An arginine projects from a short helix near the N-terminus of this target, an integrase DNA-binding domain-containing protein from Pseudomonadota, and both chains of an antibody Fv close around it. The gains, losses and ties described here are computed estimates, as are the structures, and none is measured.

Target: MRMLNRLTAMQVARAKKPGFYCDGGGLYLQVTRTLAKSWLFRYMRRGVPRGMGLGPVHTVPLAEARIKAQEVRRMLLEGIDPLEAKIAKRQAERRERQKSLPFRDCANQ

Starting Fv: VH: QVQLKESGPGLVAPSQSLSITCTVSGFLPTDSFDSWIRQPPGKGLEWLGVIFYDDTKSYNSAFLSRLSISKDNSKSQVFLKMNSLQTDDTAIYYCVRLDPDSQLVWGAGTTVTVSS VL: DVLMTQTPLSLPVSLGDQASISCRSSQSLEFFADLNYFEWYLQKPGQSPQLLIYKISERASGVPDRFSGSGSGTDFTLKINRVEAEDLGLYYCFQEVQDRFTFGGGTKLEIK

The two are predicted to dock like this:
């Protein structure tokens, strides 16, 4: 049985040594050498390790990072690559903005 | 340097409410937290609760029904409210904050006496 | 809730003695060694607690090397290798688990 929720909010606030700290289920706290803190979701795709940033700690608290990680895990169970889905979403949003722009803006692509 | 100063009522009658303000000076990052700890006379330290920058809270279960912690980030203040005081709530009340060096900074404490 | 059992409650010494204080946690404190903020504090009369040891064994700034901390899992020890008069007071162990602070009951280090 895999352990989830290994970190506490106090531990996240107090972390100062650079590295990766596993919360469980693919979620990691990343502390950089400049002491910036962010969330990373790690997974395997066709035997290749992949990583997806879930945001900085000062914007995305531990509880929210876990909600984001749960959504990513659900996508993987459905056979959806979360990084590819993020890229596809961005491309769809760009196409929607282009529909509402003057014609010459669309020609610049 | 982070500094903490508690301001409280000193003397409170039984069954009344306690309100203490902790004023924090020396700015800290947004990933910090603040905690309340008390020390009854001649006894050990007793943790009351914690509040994080995002207003997430955790309380000692012994106080859950009568304790509230809140804050005002724009004024750099943290508040403790405790209802239904009894004489055994007499203590020194401390606020504590996590500083940028990942160490806990303690206030000087404010003495609260609960007596009729 | 996590309990911290600190022994002894009173430790009478002569100046120059070695002193040893034990602290036992009801739950293990270690998923991550680098995030295990098990600490020792000294409270001198009339003062707020001051940090001696953090992360089990790291001395805080200005703390003499006669103080040492050790331990893992549920069992932790503070040693003082030649007690001086300035070392007298109340010692507390402290830990953070599940976003709660838990203190030991305290040890009074005093002259016999």
């Amino acid at each position: 049985m895999r352990m989830l929720n290994r970190l506490t909010a106090m531990q996240v606030a107090r972390a100062k040594k650079p590295g990766f700290y596993c919360d469980g289920g693919g979620l990691y706290l990343q502390v950089t050498r400049t002491l910036a803190k962010s969330w990373l979701f790690r997974y395997m795709r066709r035997g290749v390790p992949r990583g997806m940033g879930l945001g900085p700690v000062h914007t995305v608290p531990l509880a929210e990072a876990r909600i984001k990680a749960q959504e990513v895990r659900r996508m993987l169970l459905e056979g959806i690559d979360p990084l590819e889905a993020k890229i596809a979403k961005r491309q769809a949003e760009r196409r929607e903005r282009q529909k509402s722009l003057p014609f010459r803006d669309c020609a610049n692509q | 340097q982070v500094q903490l100063k508690e301001s409280g009522p000193g003397l409170v009658a039984p069954s009344q409410s306690l309100s203490i303000t902790c004023t924090v000076s020396g700015f800290l990052p947004t990933d910090s937290f603040d905690s309340w700890i008390r020390q009854p006379p001649g006894k050990g330290l007793e943790w009351l609760g914690v509040i994080f920058y995002d207003d997430t809270k955790s309380y000692n279960s012994a106080f859950l029904s009568r304790l509230s912690i809140s804050k005002d980030n724009s004024k750099s203040q943290v508040f403790l409210k405790m209802n239904s005081l009894q004489t055994d709530d007499t203590a020194i009340y401390y606020c504590v904050r996590l500083d940028p060096d990942s160490q806990l900074v303690w206030g000087a404490g404010t003495t609260v006496t609960v007596s009729s | 809730d996590v309990l911290m059992t600190q022994t002894p409650l009173s430790l009478p010494v002569s100046l120059g003695d070695q002193a040893s204080i034990s602290c036992r946690s009801s739950q293990s404190l270690e998923f991550f060694a680098d995030l295990n903020y098990f600490e020792w504090y000294l409270q001198k009369p009339g003062q707020s607690p001051q940090l001696l040891i953090y992360k089990i064994s790291e001395r805080a700034s200005g703390v003499p090397d006669r103080f040492s901390g050790s331990g893992s899992g549920t069992d932790f020890t503070l040693k003082i290798n030649r007690v001086e008069a300035e070392d007298l007071g109340l010692y507390y162990c402290f830990q953070e688990v599940q976003d709660r602070f838990t203190f030991g009951g305290g040890t009074k280090l005093e002259i016999k």

Binder residues carry H: or L: for the heavy or light chain and are numbered sequentially along each; unprefixed residues are the target's. The arginine is Arg14, and it forms salt bridges with L:Glu39 and L:Glu96. One turn back, Met10 lies among H:Phe33, H:Val50, H:Phe52 and L:Phe101. Each mutant is built on the reference, the best design so far.

With L:D99F, the binder likely ranks far below the reference. L:Asp99 sits against Thr8 and Ala9 and hydrogen-bonds to the backbone of Ala9 and Met10. That looks like a helix cap, a carboxylate accepting the free amides of the first turn. Phenylalanine cannot do this, and the mutant finds no reliable binding mode.

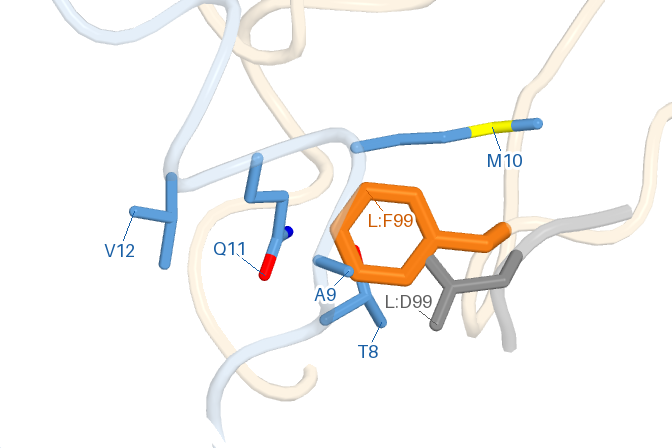
L:D99F laid onto the reference pose near Thr8, Ala9 and Met10, with the old side chain gray, the new one orange and target residues blue. Throughout, dashed lines are the polar contacts of just the one model drawn; the discussion ignores those that don't recur across predictions.

Relative to the reference, H:S102A with L:D99S is predicted to bind worse. H:Ser102, in CDR-H3, lies against Arg14 and Lys16 and hydrogen-bonds to Arg14 through its backbone and its hydroxyl. Alanine removes that hydroxyl, while serine makes a shorter, uncharged helix cap. The pose becomes uncertain, and either change could be responsible.

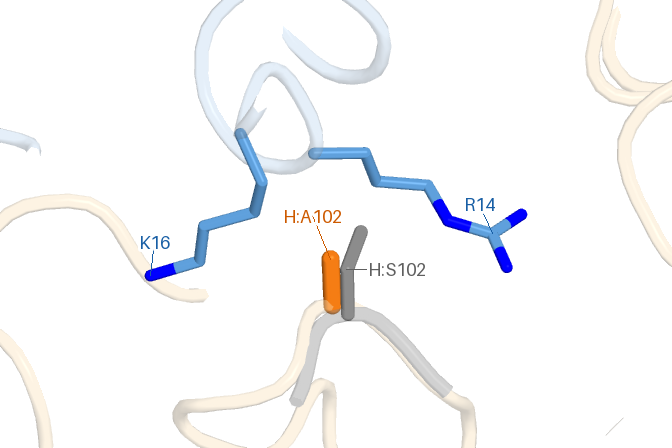
H:S102A beside Arg14 and Lys16.

Here's my read on H:T56Y: a predicted gain in affinity. H:Thr56 in CDR-H2 has no consistent contact, whereas tyrosine reaches Ala9. Covering that small methyl with a ring plausibly outweighs the contacts lost between H:Phe33 and Arg14 and between L:Phe32 and Cys22. This mutant becomes the reference.

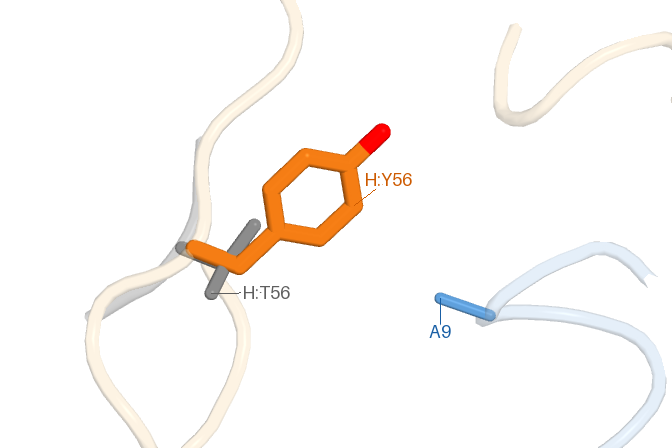
H:T56Y beside Ala9.

Predicted affinity after H:D31Y, L:Y37F, L:E96I and L:Q98N is sharply reduced. Gone are the carboxylates pairing H:Asp31 with Lys37 and L:Glu96 with Arg14, and the L:Tyr37 hydroxyl that bonds to the Arg14 backbone. L:Gln98 only grazes Thr8. No convincing complex emerges, and I cannot divide the blame.

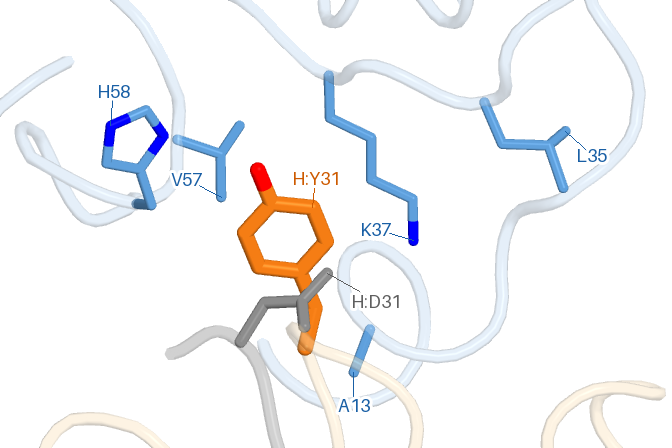
H:D31Y with the target's Lys37, Val57 and His58.

With H:Y56W, L:L35V, L:Y37F and L:D99N, the binder likely falls well below the reference. These enlarge the ring over Ala9, shorten the leucine touching Gln11, Ala15 and Tyr21, remove the hydroxyl near Arg14 and neutralize the helix cap. The Fv has no dependable placement. I suspect the cap, but it is not isolated here.

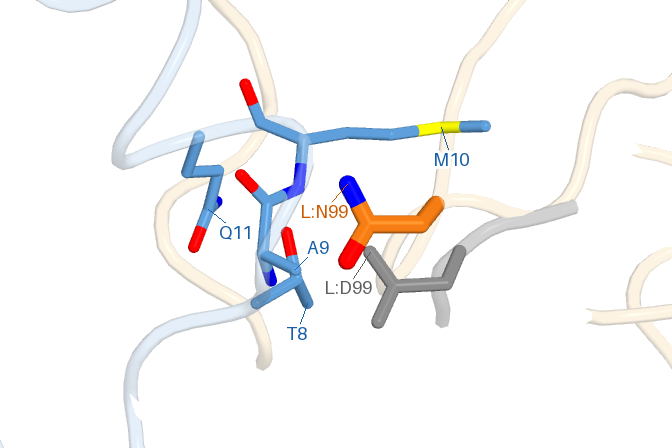
L:D99N overlaid on the reference pose near Thr8, Ala9 and Met10.

Against the reference, H:T30I with H:S102I is expected to bind worse. H:Ile102 keeps the backbone hydrogen bond and still lies against Arg14 and Lys16, but has no side-chain donor for the Arg14 carbonyl, which may be the cost. H:Ile30 also gives up threonine's faint contact with His58, and H:Asp54 leaves Pro61, though L:Phe32 regains Cys22.

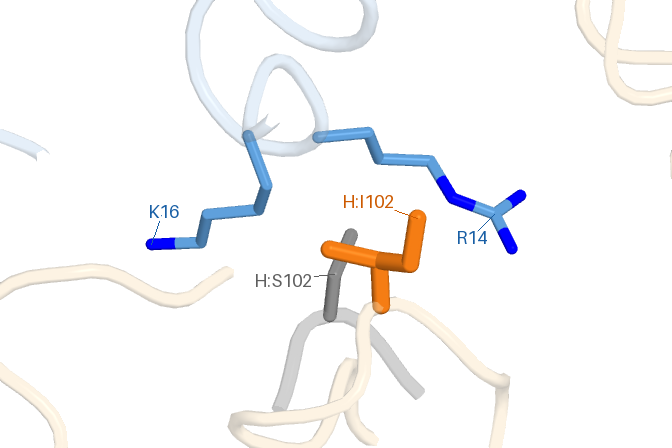
H:S102I beside Arg14 and Lys16.

My read on H:S102D, H:L104E, L:E96L and L:F101L is a large predicted loss in affinity. Two acids arrive near Arg14, but they replace a hydrogen-bond donor and a leucine that touches it, while its existing partner L:Glu96 goes. The ring against Met10 goes too. The pose is unresolved, suggesting that nearby charge cannot simply stand in for a well-placed salt bridge.

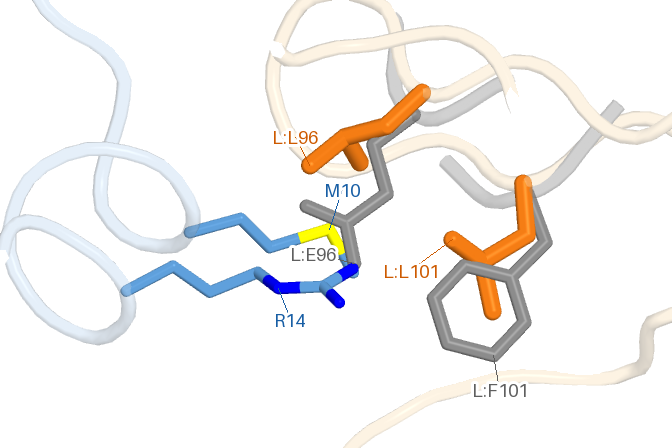
L:E96L and L:F101L overlaid on the reference pose, with Met10 and Arg14.

Modelled affinity after H:F33L and L:D99N drops steeply. H:Phe33 covers Met10 and Ala13, and leucine offers them less surface. Asparagine keeps the shape of L:Asp99 but loses the charge that suits a helix N-terminus. The Fv cannot be placed with confidence, and this pair alone does not say which change matters.

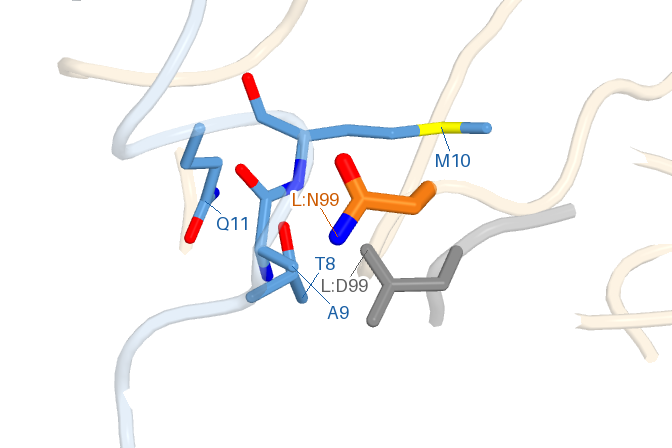
L:D99N overlaid on the reference pose near Thr8, Ala9, Met10 and Gln11.

With H:L98F, H:L104I, L:D34G and L:L35F, the binder likely ranks far beneath the reference. H:Leu98 meets Ala13 and Arg14, H:Leu104 meets Arg14, and L:Leu35 fits against Gln11, Ala15 and Tyr21. Bulkier or differently branched replacements may crowd the helix, and glycine removes the L:Asp34 salt bridge to Lys17. There is no trustworthy pose to check this against.

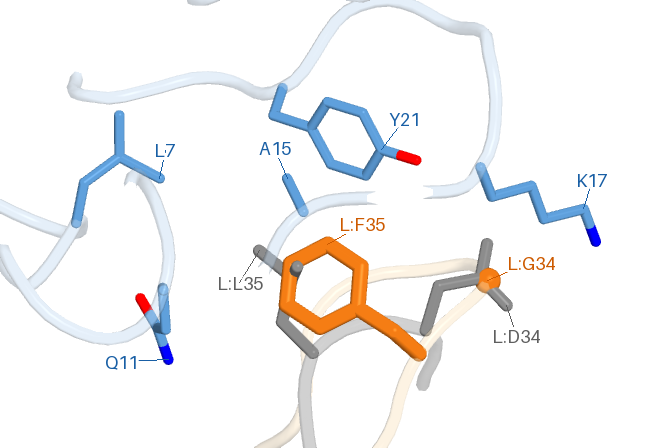
L:L35F and L:D34G with Gln11, Ala15, Lys17 and Tyr21.

Compared with the reference, H:F33L alone is predicted to bind far worse. It again leaves no settled binding mode, so this mutation could account for the earlier pair's result without L:D99N. I infer that Met10 and Ala13 need the broad, flat ring here, and that hydrophobicity is not enough.

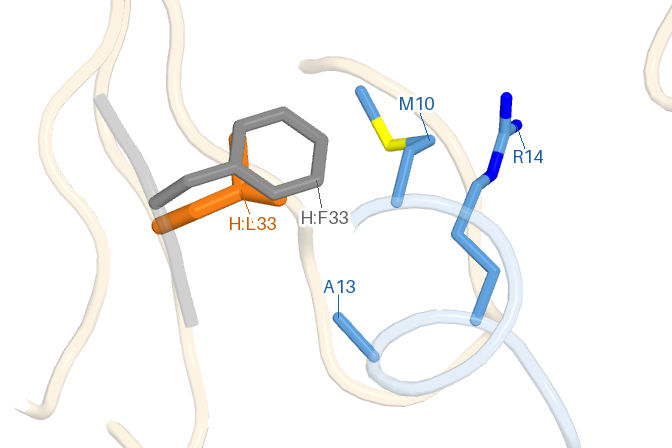
H:F33L with Met10, Ala13 and Arg14.

Here's how I read L:F101W: an expected loss in affinity. Tryptophan still touches Met10, and H:Phe33 regains Arg14, but L:Glu96 abandons its Arg14 salt bridge for a hydrogen bond to Thr8. The larger ring seems to disturb its neighbor, and the exchange looks a poor one.

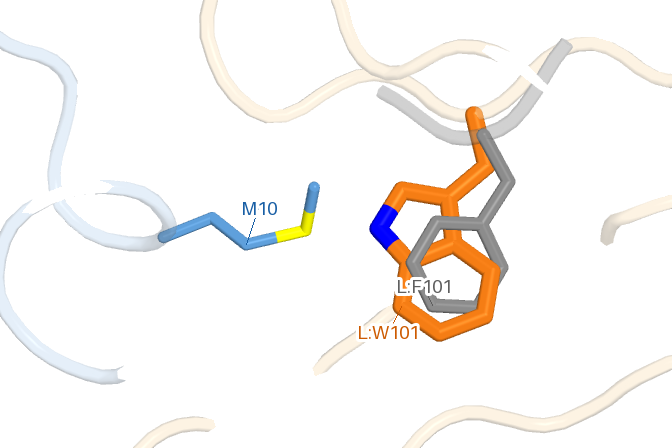
L:F101W beside Met10.

Computed affinity after L:E96R is greatly reduced. The glutamate lies against Met10 and pairs with Arg14, so the mutation puts a positive charge where the target presents its own. Repulsion is the natural explanation, and no credible complex remains.

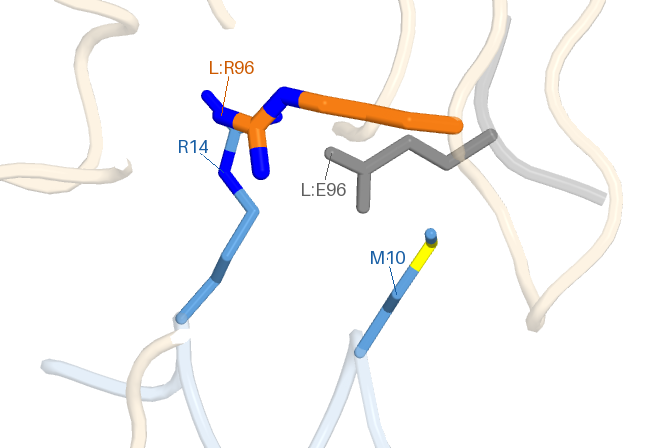
L:E96R overlaid on the reference pose, with Met10 and Arg14.

With H:T30N, H:Q103E, L:F31W and L:L35V, the binder likely ranks much lower than the reference. H:Asn30 gains a firmer contact with His58, but H:Glu103 loses glutamine's marginal touch on Arg14. CDR-L1 loosens: L:Trp31 lets go of Arg6, L:Val35 of Ala15, and L:Phe32 of Leu7 and Tyr21. L:Glu96 again trades Arg14 for Thr8. A new bond from L:Tyr37 to the Ala15 backbone apparently cannot compensate.

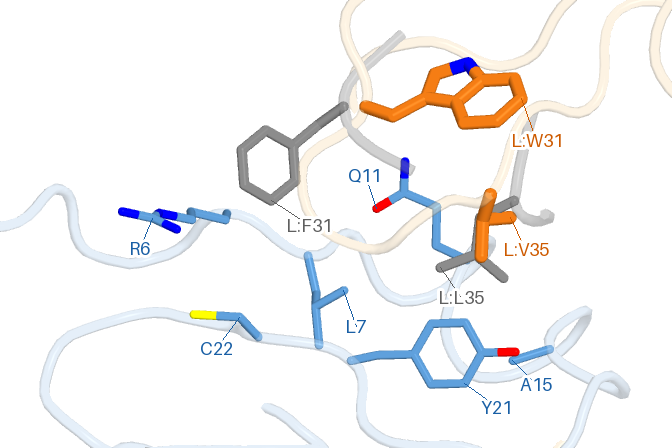
L:L35V and L:F31W with Arg6, Gln11, Ala15 and Tyr21.

Relative to the reference, H:D31G with H:L104G is expected to bind much worse. The glycines remove the Lys37 salt bridge and the leucine against Arg14, and may make both heavy-chain loops more flexible. The modelled placement is too uncertain to separate these effects.

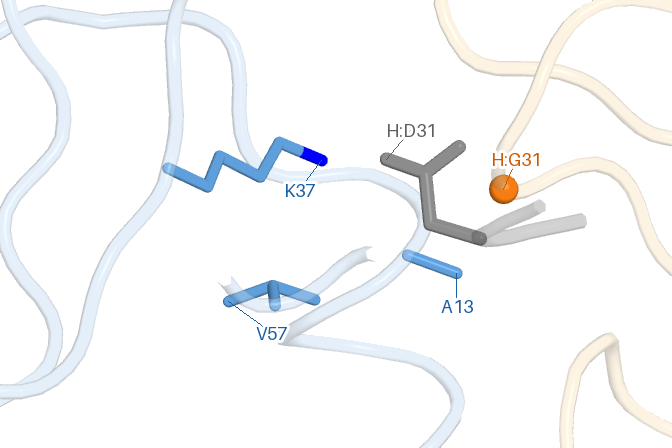
H:D31G overlaid on the reference pose, with Ala13, Lys37 and Val57.

My read on H:Y56R, H:S102T, L:F32L and L:Y37Q is a large computed loss in affinity. H:Arg56 leaves Ala9 and only brushes Ala63, while L:Leu32 loses Leu7 and Tyr21. H:Thr102 keeps the backbone bond to Arg14 but, despite its hydroxyl, not the side-chain one. L:Gln37 reaches Met10 and Gln11 and bonds to Arg14, and other hydrogen bonds appear, yet the H:Asp31 and L:Glu96 salt bridges both break. The new polar contacts seem not to repay those losses.

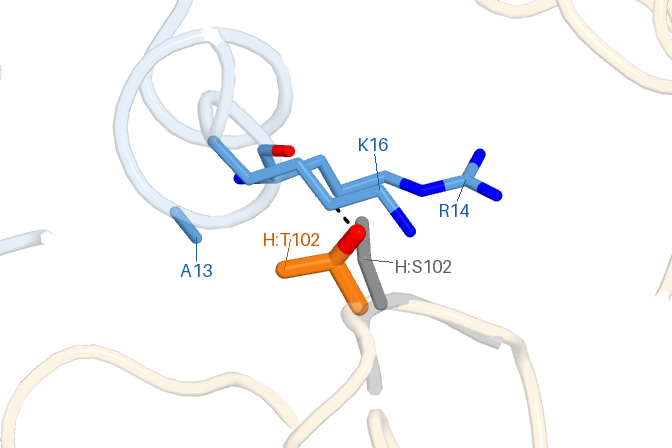
H:S102T with Ala13, Arg14 and Lys16.

Predicted affinity after H:S102N, L:F32V, L:Y37F and L:F101M is improved. H:Asn102 preserves serine's hydrogen bonds to Arg14, as isoleucine and threonine do not. L:Val32 holds Leu7 and Tyr21 and picks up Arg6, which L:Phe31 releases. L:Phe37 rests against Gln11 and Arg14, so the tyrosine hydroxyl is dispensable in this setting. Flexible L:Met101 keeps Met10 without breaking the L:Glu96 salt bridge. No single mutation can claim the gain, and all four enter the reference.

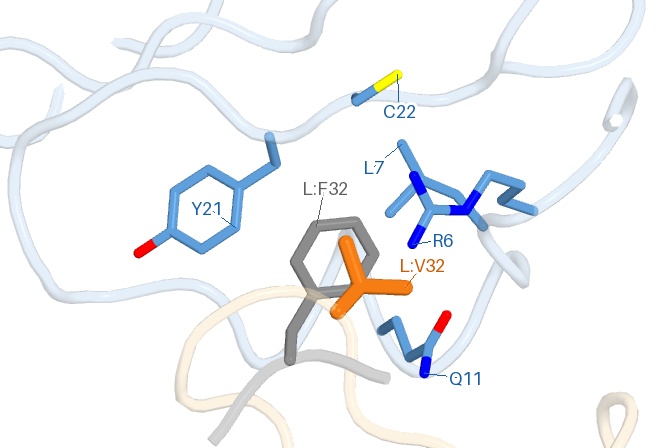
L:F32V with Arg6, Leu7 and Tyr21.

With L:R100K, the binder likely ranks alongside the reference. Either side chain only skims Met10, and the charge is conserved, so there is little to change. The reference keeps its arginine.

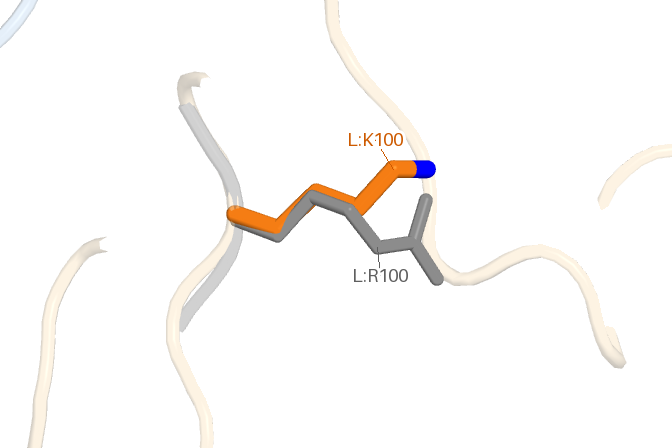
L:R100K, with no target residue close enough to draw.

Relative to the reference, L:L29V with L:A33N is predicted to bind better. L:Ala33 touches only Tyr21, whereas asparagine also reaches Cys22 and hydrogen-bonds to its backbone. Neither side chain at L:29 holds the target, so the asparagine is the likelier cause, though valine could reshape the loop. L:Val32 loses Leu7, while H:Asp31 and H:Asn102 gain interactions with Lys16 and H:Tyr53 meets Pro61. Both mutations are kept.

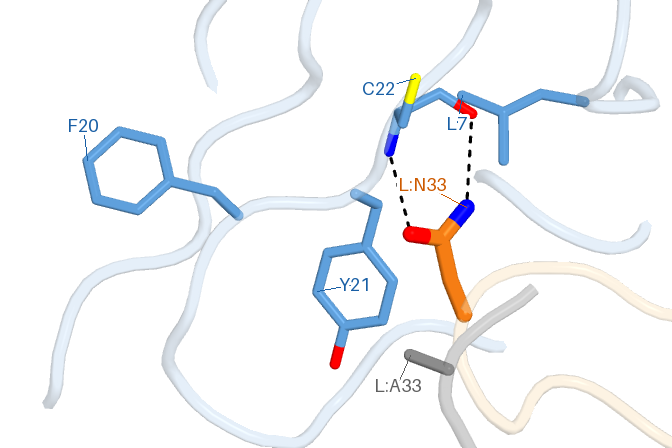
L:A33N with Phe20, Tyr21 and Cys22.

That mutant is the best overall, carrying H:T56Y, H:S102N, L:L29V, L:F32V, L:A33N, L:Y37F and L:F101M. It is predicted to bind far better than the starting Fv, with a confidently modelled interface.

Final Fv: VH: QVQLKESGPGLVAPSQSLSITCTVSGFLPTDSFDSWIRQPPGKGLEWLGVIFYDDYKSYNSAFLSRLSISKDNSKSQVFLKMNSLQTDDTAIYYCVRLDPDNQLVWGAGTTVTVSS VL: DVLMTQTPLSLPVSLGDQASISCRSSQSVEFVNDLNFFEWYLQKPGQSPQLLIYKISERASGVPDRFSGSGSGTDFTLKINRVEAEDLGLYYCFQEVQDRMTFGGGTKLEIK

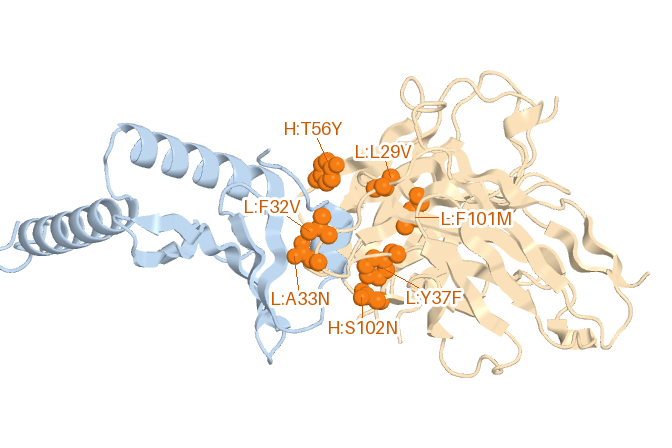
The final complex, with the target pale blue, the binder pale orange and side chains that differ from the start as orange spheres.

The predictions favor a binder that grips the helix running through Met10 and Arg14. For Arg14, that means carboxylates at L:96 and the untested L:39, nonpolar support from H:Leu98 and L:Phe37, and a small neutral residue at H:102 able to donate to the backbone carbonyl, asparagine or serine. For Met10 and Ala9, it means rings at H:33, H:52 and H:56, methionine or phenylalanine at L:101, and aspartate at L:99 to cap the helix. Toward Tyr21 and Cys22, the favored combination has leucine at L:35 and asparagine at L:33, though neither is tested alone.

The changes the predictions most clearly discourage are a positive charge at L:96, a bulky nonpolar residue at L:99, leucine in place of the H:33 ring, and tryptophan at L:101. Every mutant that pulls L:Glu96 off Arg14 is predicted to bind worse, even with new hydrogen bonds elsewhere. The modelled gains come from keeping that core intact while adding contacts around its rim.